# Side-chain swaps in a minibinder against Legionella sdpR

The target was the transcriptional repressor sdpR from Legionella.

Target sequence: MDIKNSLKIFDTLSQETRLRVFRLLVQAGPEGLPAGAIGDELGILHNTLSFHLSHLSNAGIVTSYRQGRYVFYSANFELMRDFIAFMVQDCCSKQQVQIQQPGIRDCLVIELTDCCNSKKE

Starting minibinder: SPIIIIGRSRDGNIVLILIIRRDGDYYILDVYFYRRRNGRLEYIFDLAFRMTEEEARELLEALRSQ

Every structure and binding effect described here came from calculation, and none was measured.

## The binder's strands and loops

The first variant carried G7L, in the binder's first strand, and predicted affinity fell relative to the starting design. Neither sequence could be placed reliably on the target, so there were no contacts to explain why leucine fared worse than glycine. The start remained the incumbent, the best design so far, on which each new variant was built and against which it was judged.

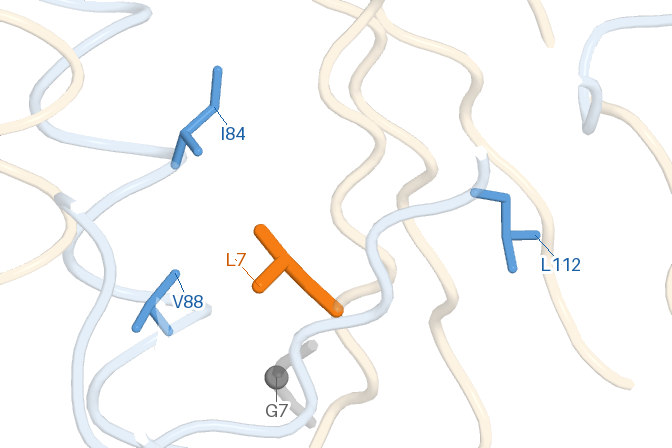
The binder's G7L swap, with the old residue in gray, the new side chain in orange and target residues I84, V88 and L112 in blue. These views use one predicted model apiece and draw its polar contacts as dashes; a bond that most other predictions lack is treated as absent in the text.

R10V, in a binder loop, left predicted affinity about where it had been. The small hydrophobic valine, replacing a long and positively charged arginine, only grazed target D90 and C115. Such marginal contact probably offered little, and the swap was not kept.

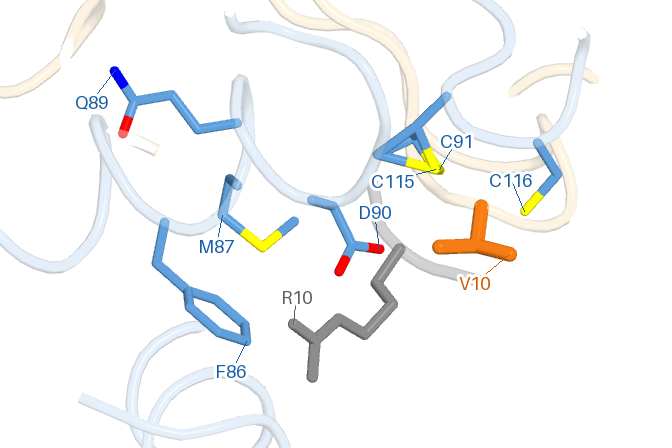
R10V on the binder, shown with target residues including M87, D90 and C115.

Together, I6M in the first strand and V31M in the third made the modelled interaction weaker. Both replaced a β-branched side chain, a shape that suits strands, with flexible methionine. That may have loosened the sheet, but no dependable model of the complex was available to support the idea. Both swaps were dropped.

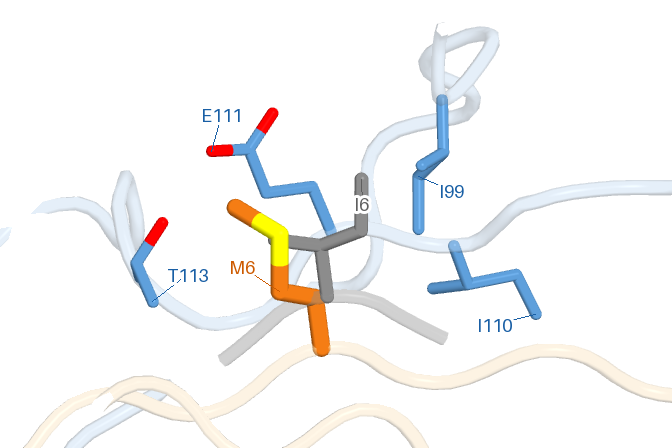
The binder's I6M swap, with target I99, I110, E111 and T113.

The first-strand swap I4R was neither favored nor disfavored by the calculation. The arginine brushed target I99, Q101 and I104 without forming a salt bridge or hydrogen bond. Its charge apparently found no useful partner, and isoleucine stayed.

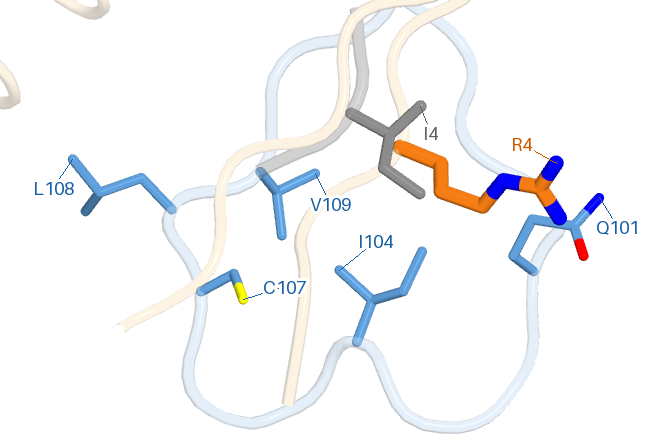
I4R on the binder, with target residues including Q101, I104 and V109.

A variant combining L47A in the fourth strand with E58R in the helix was predicted to weaken binding. One swap removed most of a hydrophobic side chain and the other reversed a charge. With the binder's placement still uncertain, contacts could not say which mattered, and neither was retained.

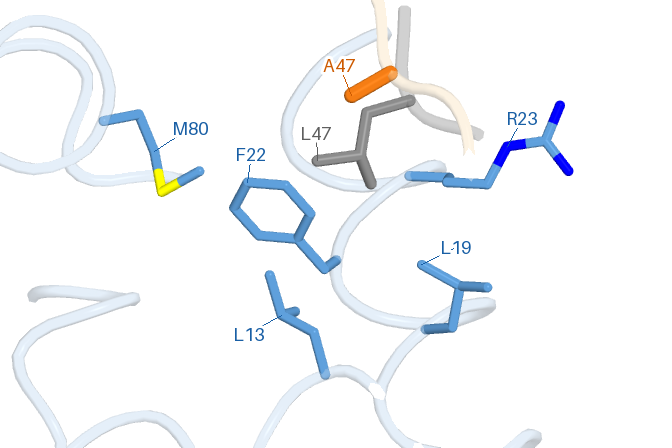
The binder's L47A swap, with target L13, L19, F22, R23 and M80.

With A48L in the fourth strand and Q66H at the binder's C-terminus, the modelled interaction was essentially unchanged. The leucine made only glancing contact with target V26, as did the histidine with target Q89. Neither seemed to bury enough surface to matter, so the start remained the incumbent.

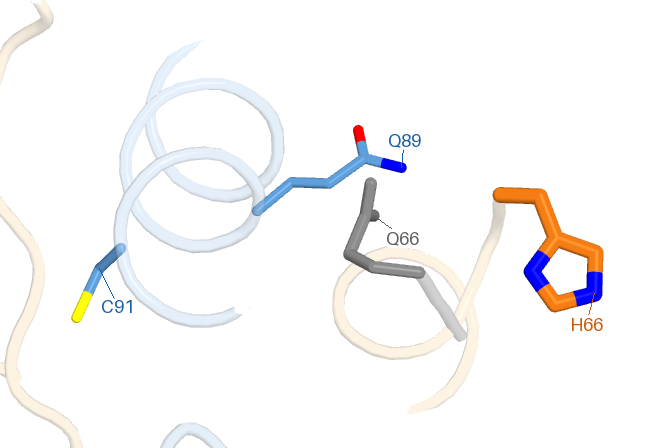
Q66H on the binder, with target Q89 and C91.

## The binder's helix and its first and fourth strands

E55Q and L63I changed the binder's helix in two places, and predicted affinity rose. Unlike the start, this variant had a well-defined position on the target. Binder Q55 lay against target F77, while binder I63 rested on target A85 and V88, all in a helical part of sdpR.

A neutral glutamine may sit more comfortably against an aromatic ring than a charged glutamate does, and isoleucine's branching may fit the small hydrophobic patch better than leucine's. The swaps were not tested separately, so neither could take the credit alone. Both went into the new incumbent.

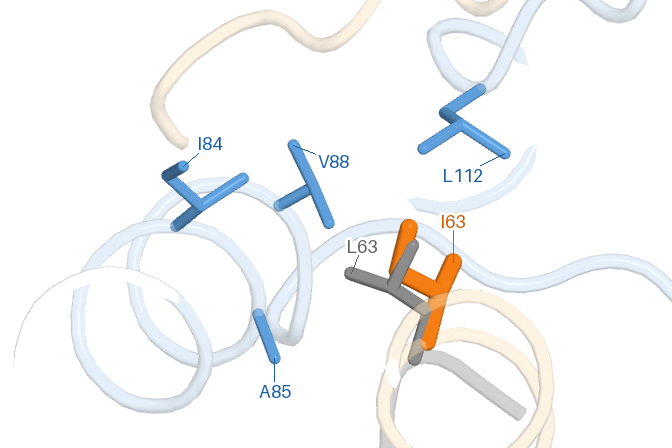
The binder's L63I swap, with target I84, A85, V88 and L112.

Pairing D46T in the fourth strand with L59F in the helix made the modelled interaction far weaker. In the incumbent, binder D46 formed a salt bridge and a backbone hydrogen bond with target R23, and binder L59 leaned on target R81. The variant no longer had a reliable placement. Threonine lacks the charge for that salt bridge, and phenylalanine may have been too bulky for leucine's space. Either could have caused the loss, and both were discarded.

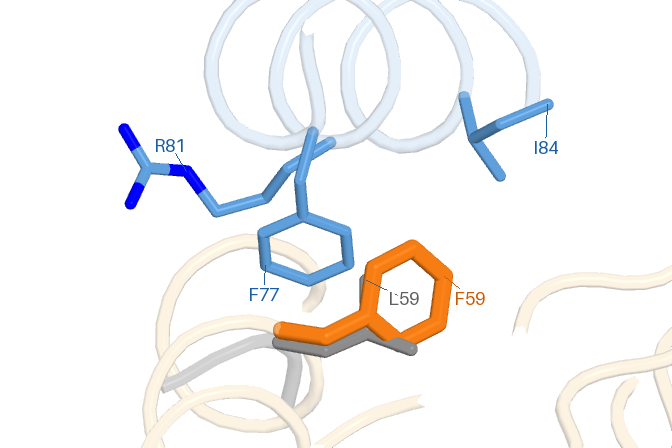
L59F on the binder, with target F77, R81 and I84.

I3V in the first strand and L47P in the fourth were strongly disfavored by the calculation. Binder I3 had been in contact with target I104, and binder L47 with target F22, but the variant could not be positioned with confidence. Valine shortens the reach of position 3, while proline lacks the backbone NH used in sheet hydrogen bonding and tends to distort a strand. Both variants that removed L47 fared poorly, which suggested a need for leucine there, although each carried a second swap. The incumbent stood.

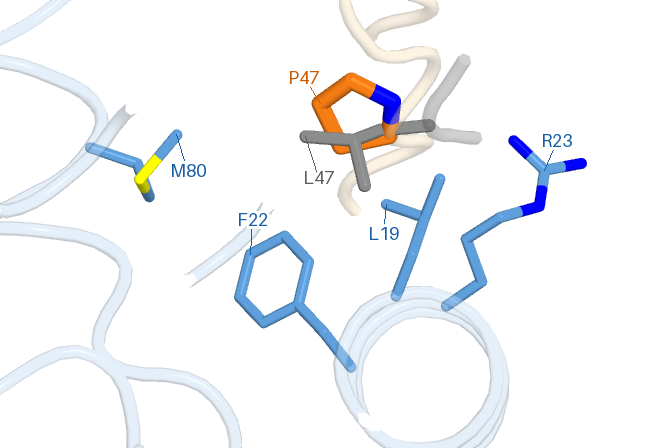
The binder's L47P swap, with target L19, F22, R23 and M80.

When I6F in the first strand was combined with Q55F in the helix, predicted affinity fell sharply. Binder I6 had made backbone-to-backbone hydrogen bonds with target I110 and L112 while lying against E111, and binder Q55 had touched target F77. No trustworthy arrangement survived the swaps, and they were not kept. Phenylalanine can make the same backbone bonds as isoleucine, but its ring may have disturbed the strand pairing at position 6 or crowded the helix contact at position 55.

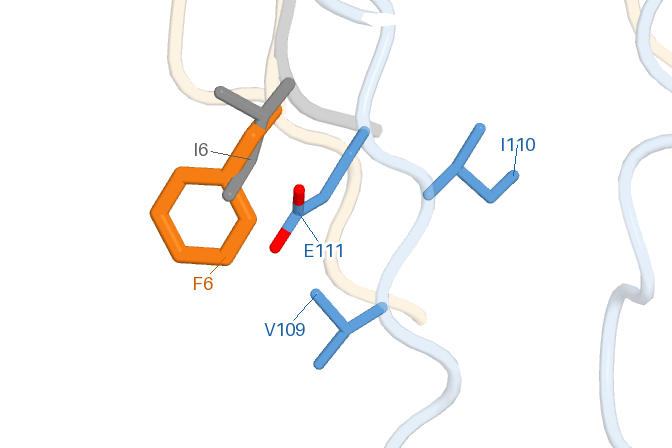
I6F on the binder, with target V109, I110 and E111.

The helix swap R64N made no appreciable difference to predicted affinity. Neither arginine nor asparagine kept up any contact with the target, which probably explained why a change in both length and charge was tolerated. The incumbent kept R64.

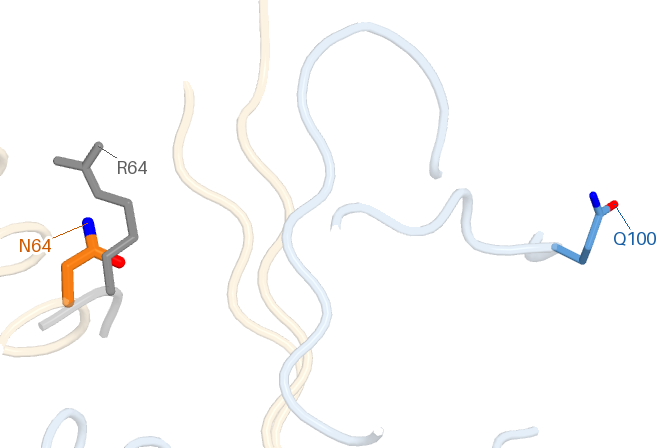
The binder's R64N swap, with target Q100.

A48E in the fourth strand, together with E61V in the helix, was predicted to strengthen binding. Binder position 48 only skimmed target V26 before and after, and position 61 had no lasting target contact in either form. The binder shifted on the target, but the local contacts did not explain the gain or assign it to one swap. The pair was carried forward in the new incumbent.

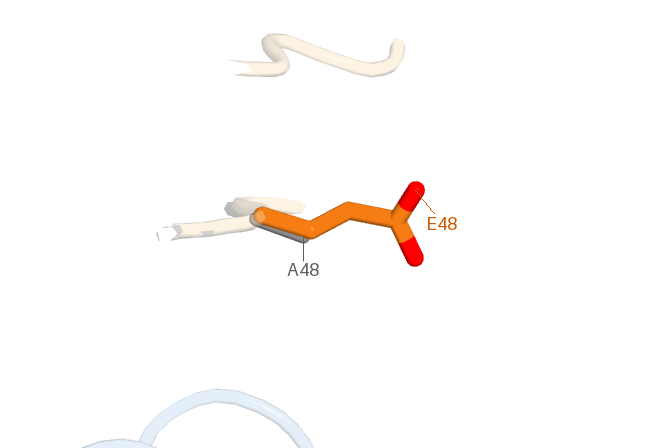
A48E on the binder, with no target residue near enough to be drawn.

R8E and L59E put glutamates into the first strand and the helix, and the modelled interaction became much weaker. Binder R8 had lightly touched target V88 and C116, and binder L59 had sat against target R81. After the swaps, the binder's position was uncertain, and the incumbent was retained.

A glutamate beside an arginine might look attractive, but arginine also has a hydrocarbon stem on which leucine can rest. The poor results with both phenylalanine and glutamate were consistent with position 59 needing a medium-sized aliphatic side chain, though neither was tested alone.

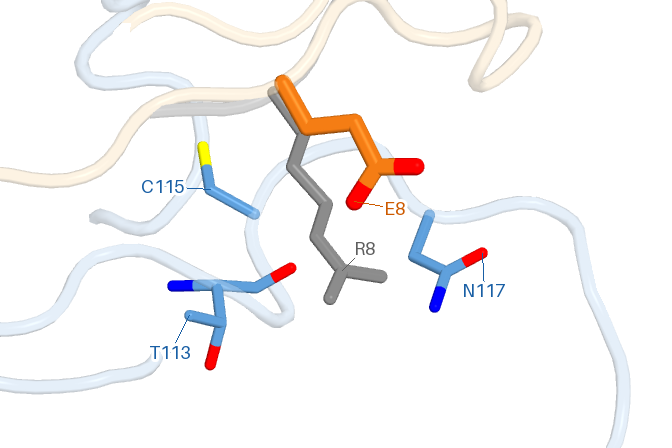
R8E, with the variant laid onto the earlier design's pose and target T113, C115 and N117 drawn.

After L60V in the helix, predicted affinity stayed roughly level. Neither side chain engaged the target consistently, yet the binder moved: its I4 gained contact with target V109, while its F49 lost contact with target F22. These changes may have offset each other, and the swap was not adopted.

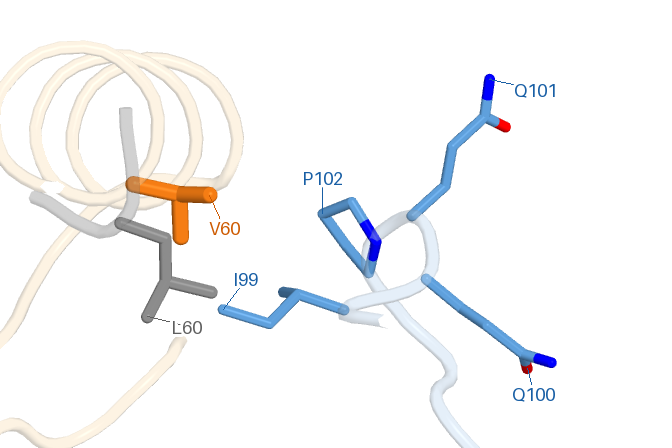
The binder's L60V swap, with target I99, Q100, Q101 and P102.

## Around target F10 and V88

The fourth-strand swap I44A produced a large rise in predicted affinity. Isoleucine had pressed against target F10, and alanine still did so despite being much smaller. The binder also repositioned, bringing its I5 against target V88.

One plausible reading was that the larger side chain had propped the sheet away from the target, and trimming it let the surfaces settle together. A hydrophobic contact does not always benefit from more bulk. This variant became the incumbent.

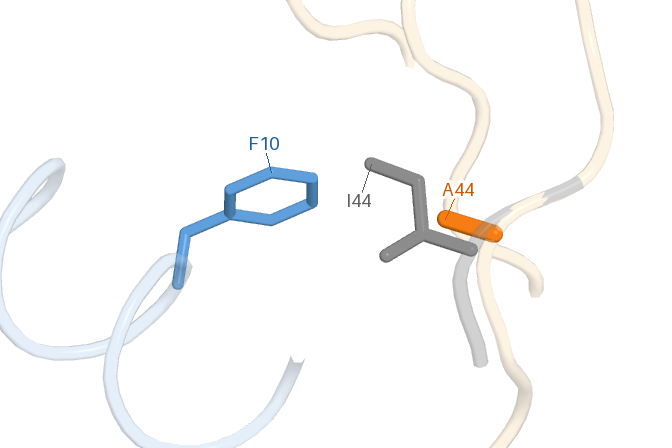
I44A beside target F10, with the old binder laid onto the new pose.

P2E near the binder's N-terminus and F33I in the third strand were predicted to weaken binding greatly. Proline had made no persistent contact, and its replacement only brushed target C107 and L108. Binder F33 had reached both F10 and F83 of the target, whereas isoleucine, in a shifted complex, kept F10 but not F83. Losing a ring that spanned these aromatic residues was a plausible cause, though an effect of P2E could not be excluded. Neither swap was kept.

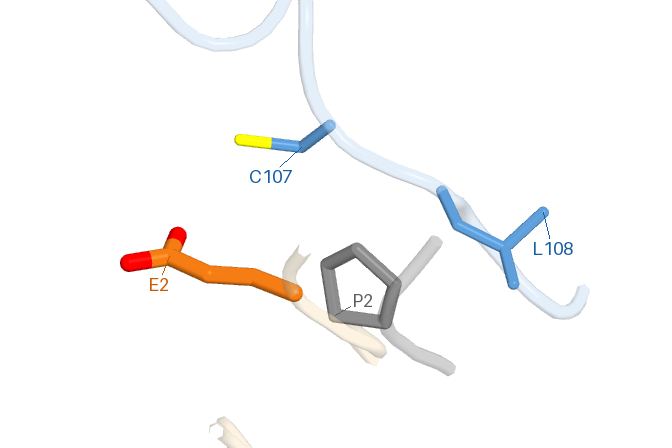
The binder's P2E swap, with target C107 and L108.

With I5Y in the first strand, the modelled interaction got stronger. Tyrosine preserved the contact that isoleucine had made with target V88. As the binder adjusted its position, its R10 came against target I3 and its D46 gained a salt bridge with target R105. The benefit may therefore have come from the way the larger ring reseated the binder, more than from the local contact. Y5 joined the incumbent.

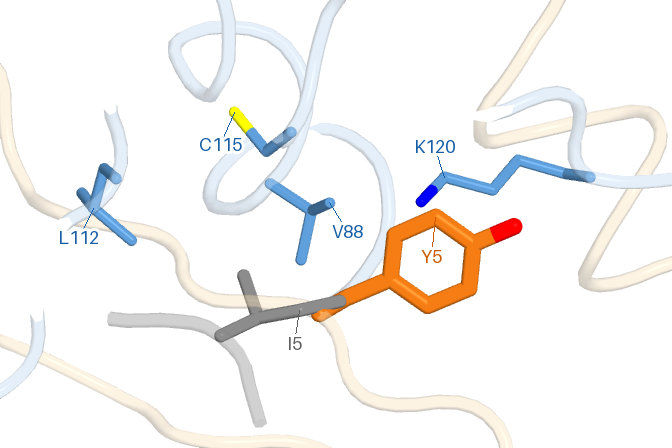
I5Y on the binder, with target V88, L112, C115 and K120.

I63F, in the helix, was heavily disfavored by the calculation. Isoleucine had rested on target A85, and phenylalanine touched target I84 as well. However, the binder shifted, its A44 came away from target F10, and its D46 lost the salt bridge with target R105. The bulky ring appeared to win local contact at the expense of the wider fit, so I63 stayed.

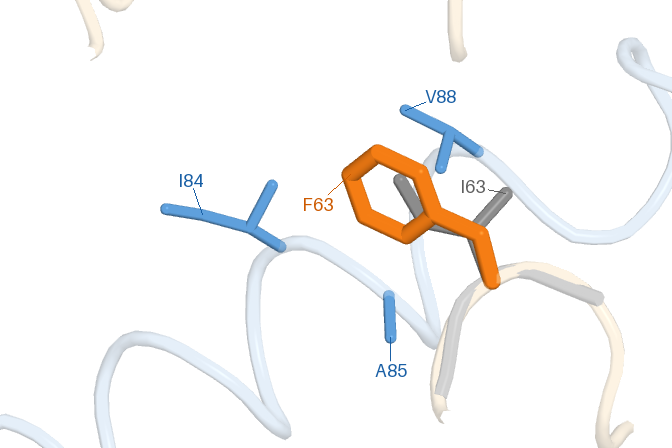
I63F with target I84, A85 and V88, the old binder laid onto the new pose.

## The whole interface

The best design overall was the I5Y variant, which differed from the start by I5Y, I44A, A48E, E55Q, E61V and L63I. Its predicted binding was far stronger than that of the start, and its interface was modelled with confidence.

Final sequence: SPIIYIGRSRDGNIVLILIIRRDGDYYILDVYFYRRRNGRLEYAFDLEFRMTEEQARELLVAIRSQ

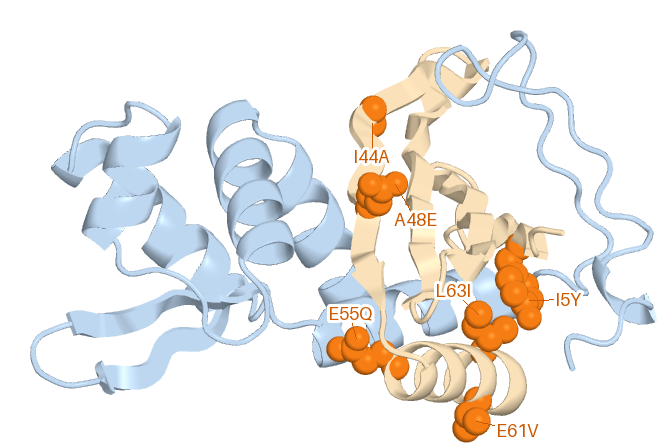
The whole final complex, with the target in pale blue, the binder in pale orange and the side chains that differ from the start as orange spheres.

The predictions favored a binder that covered the target's helices with a largely hydrophobic sheet. Aromatic side chains featured prominently: binder F33 met target F10 and F83, binder F45 met target F10, L13, S14 and L19, and binder F49 met target F22, V26, F77 and M80. Binder I14, L16 and L18 added aliphatic contact around target M87 and V88, and binder L47 lay against target F22. Single swaps gave the clearest evidence on size, favoring a small alanine at binder position 44 beside target F10 and a larger tyrosine at position 5 beside target V88.

On the binder's helix, the favored combination was neutral Q55 against target F77, leucine at 59 against target R81 and isoleucine at 63 against target A85. Acidic side chains complemented the target's arginines, with binder D46 pairing with R23 and R105, and binder E58 with R81.

The calculations argued against phenylalanine at binder position 63 and, in the starting design, leucine at position 7. They also disfavored variants that replaced binder I6, F33, D46, L47 or L59, although that evidence came from paired swaps. Overall, the predictions favored keeping the aromatic contacts and salt bridges, avoiding proline in the strands, and keeping bulky rings off the helix face that met the target.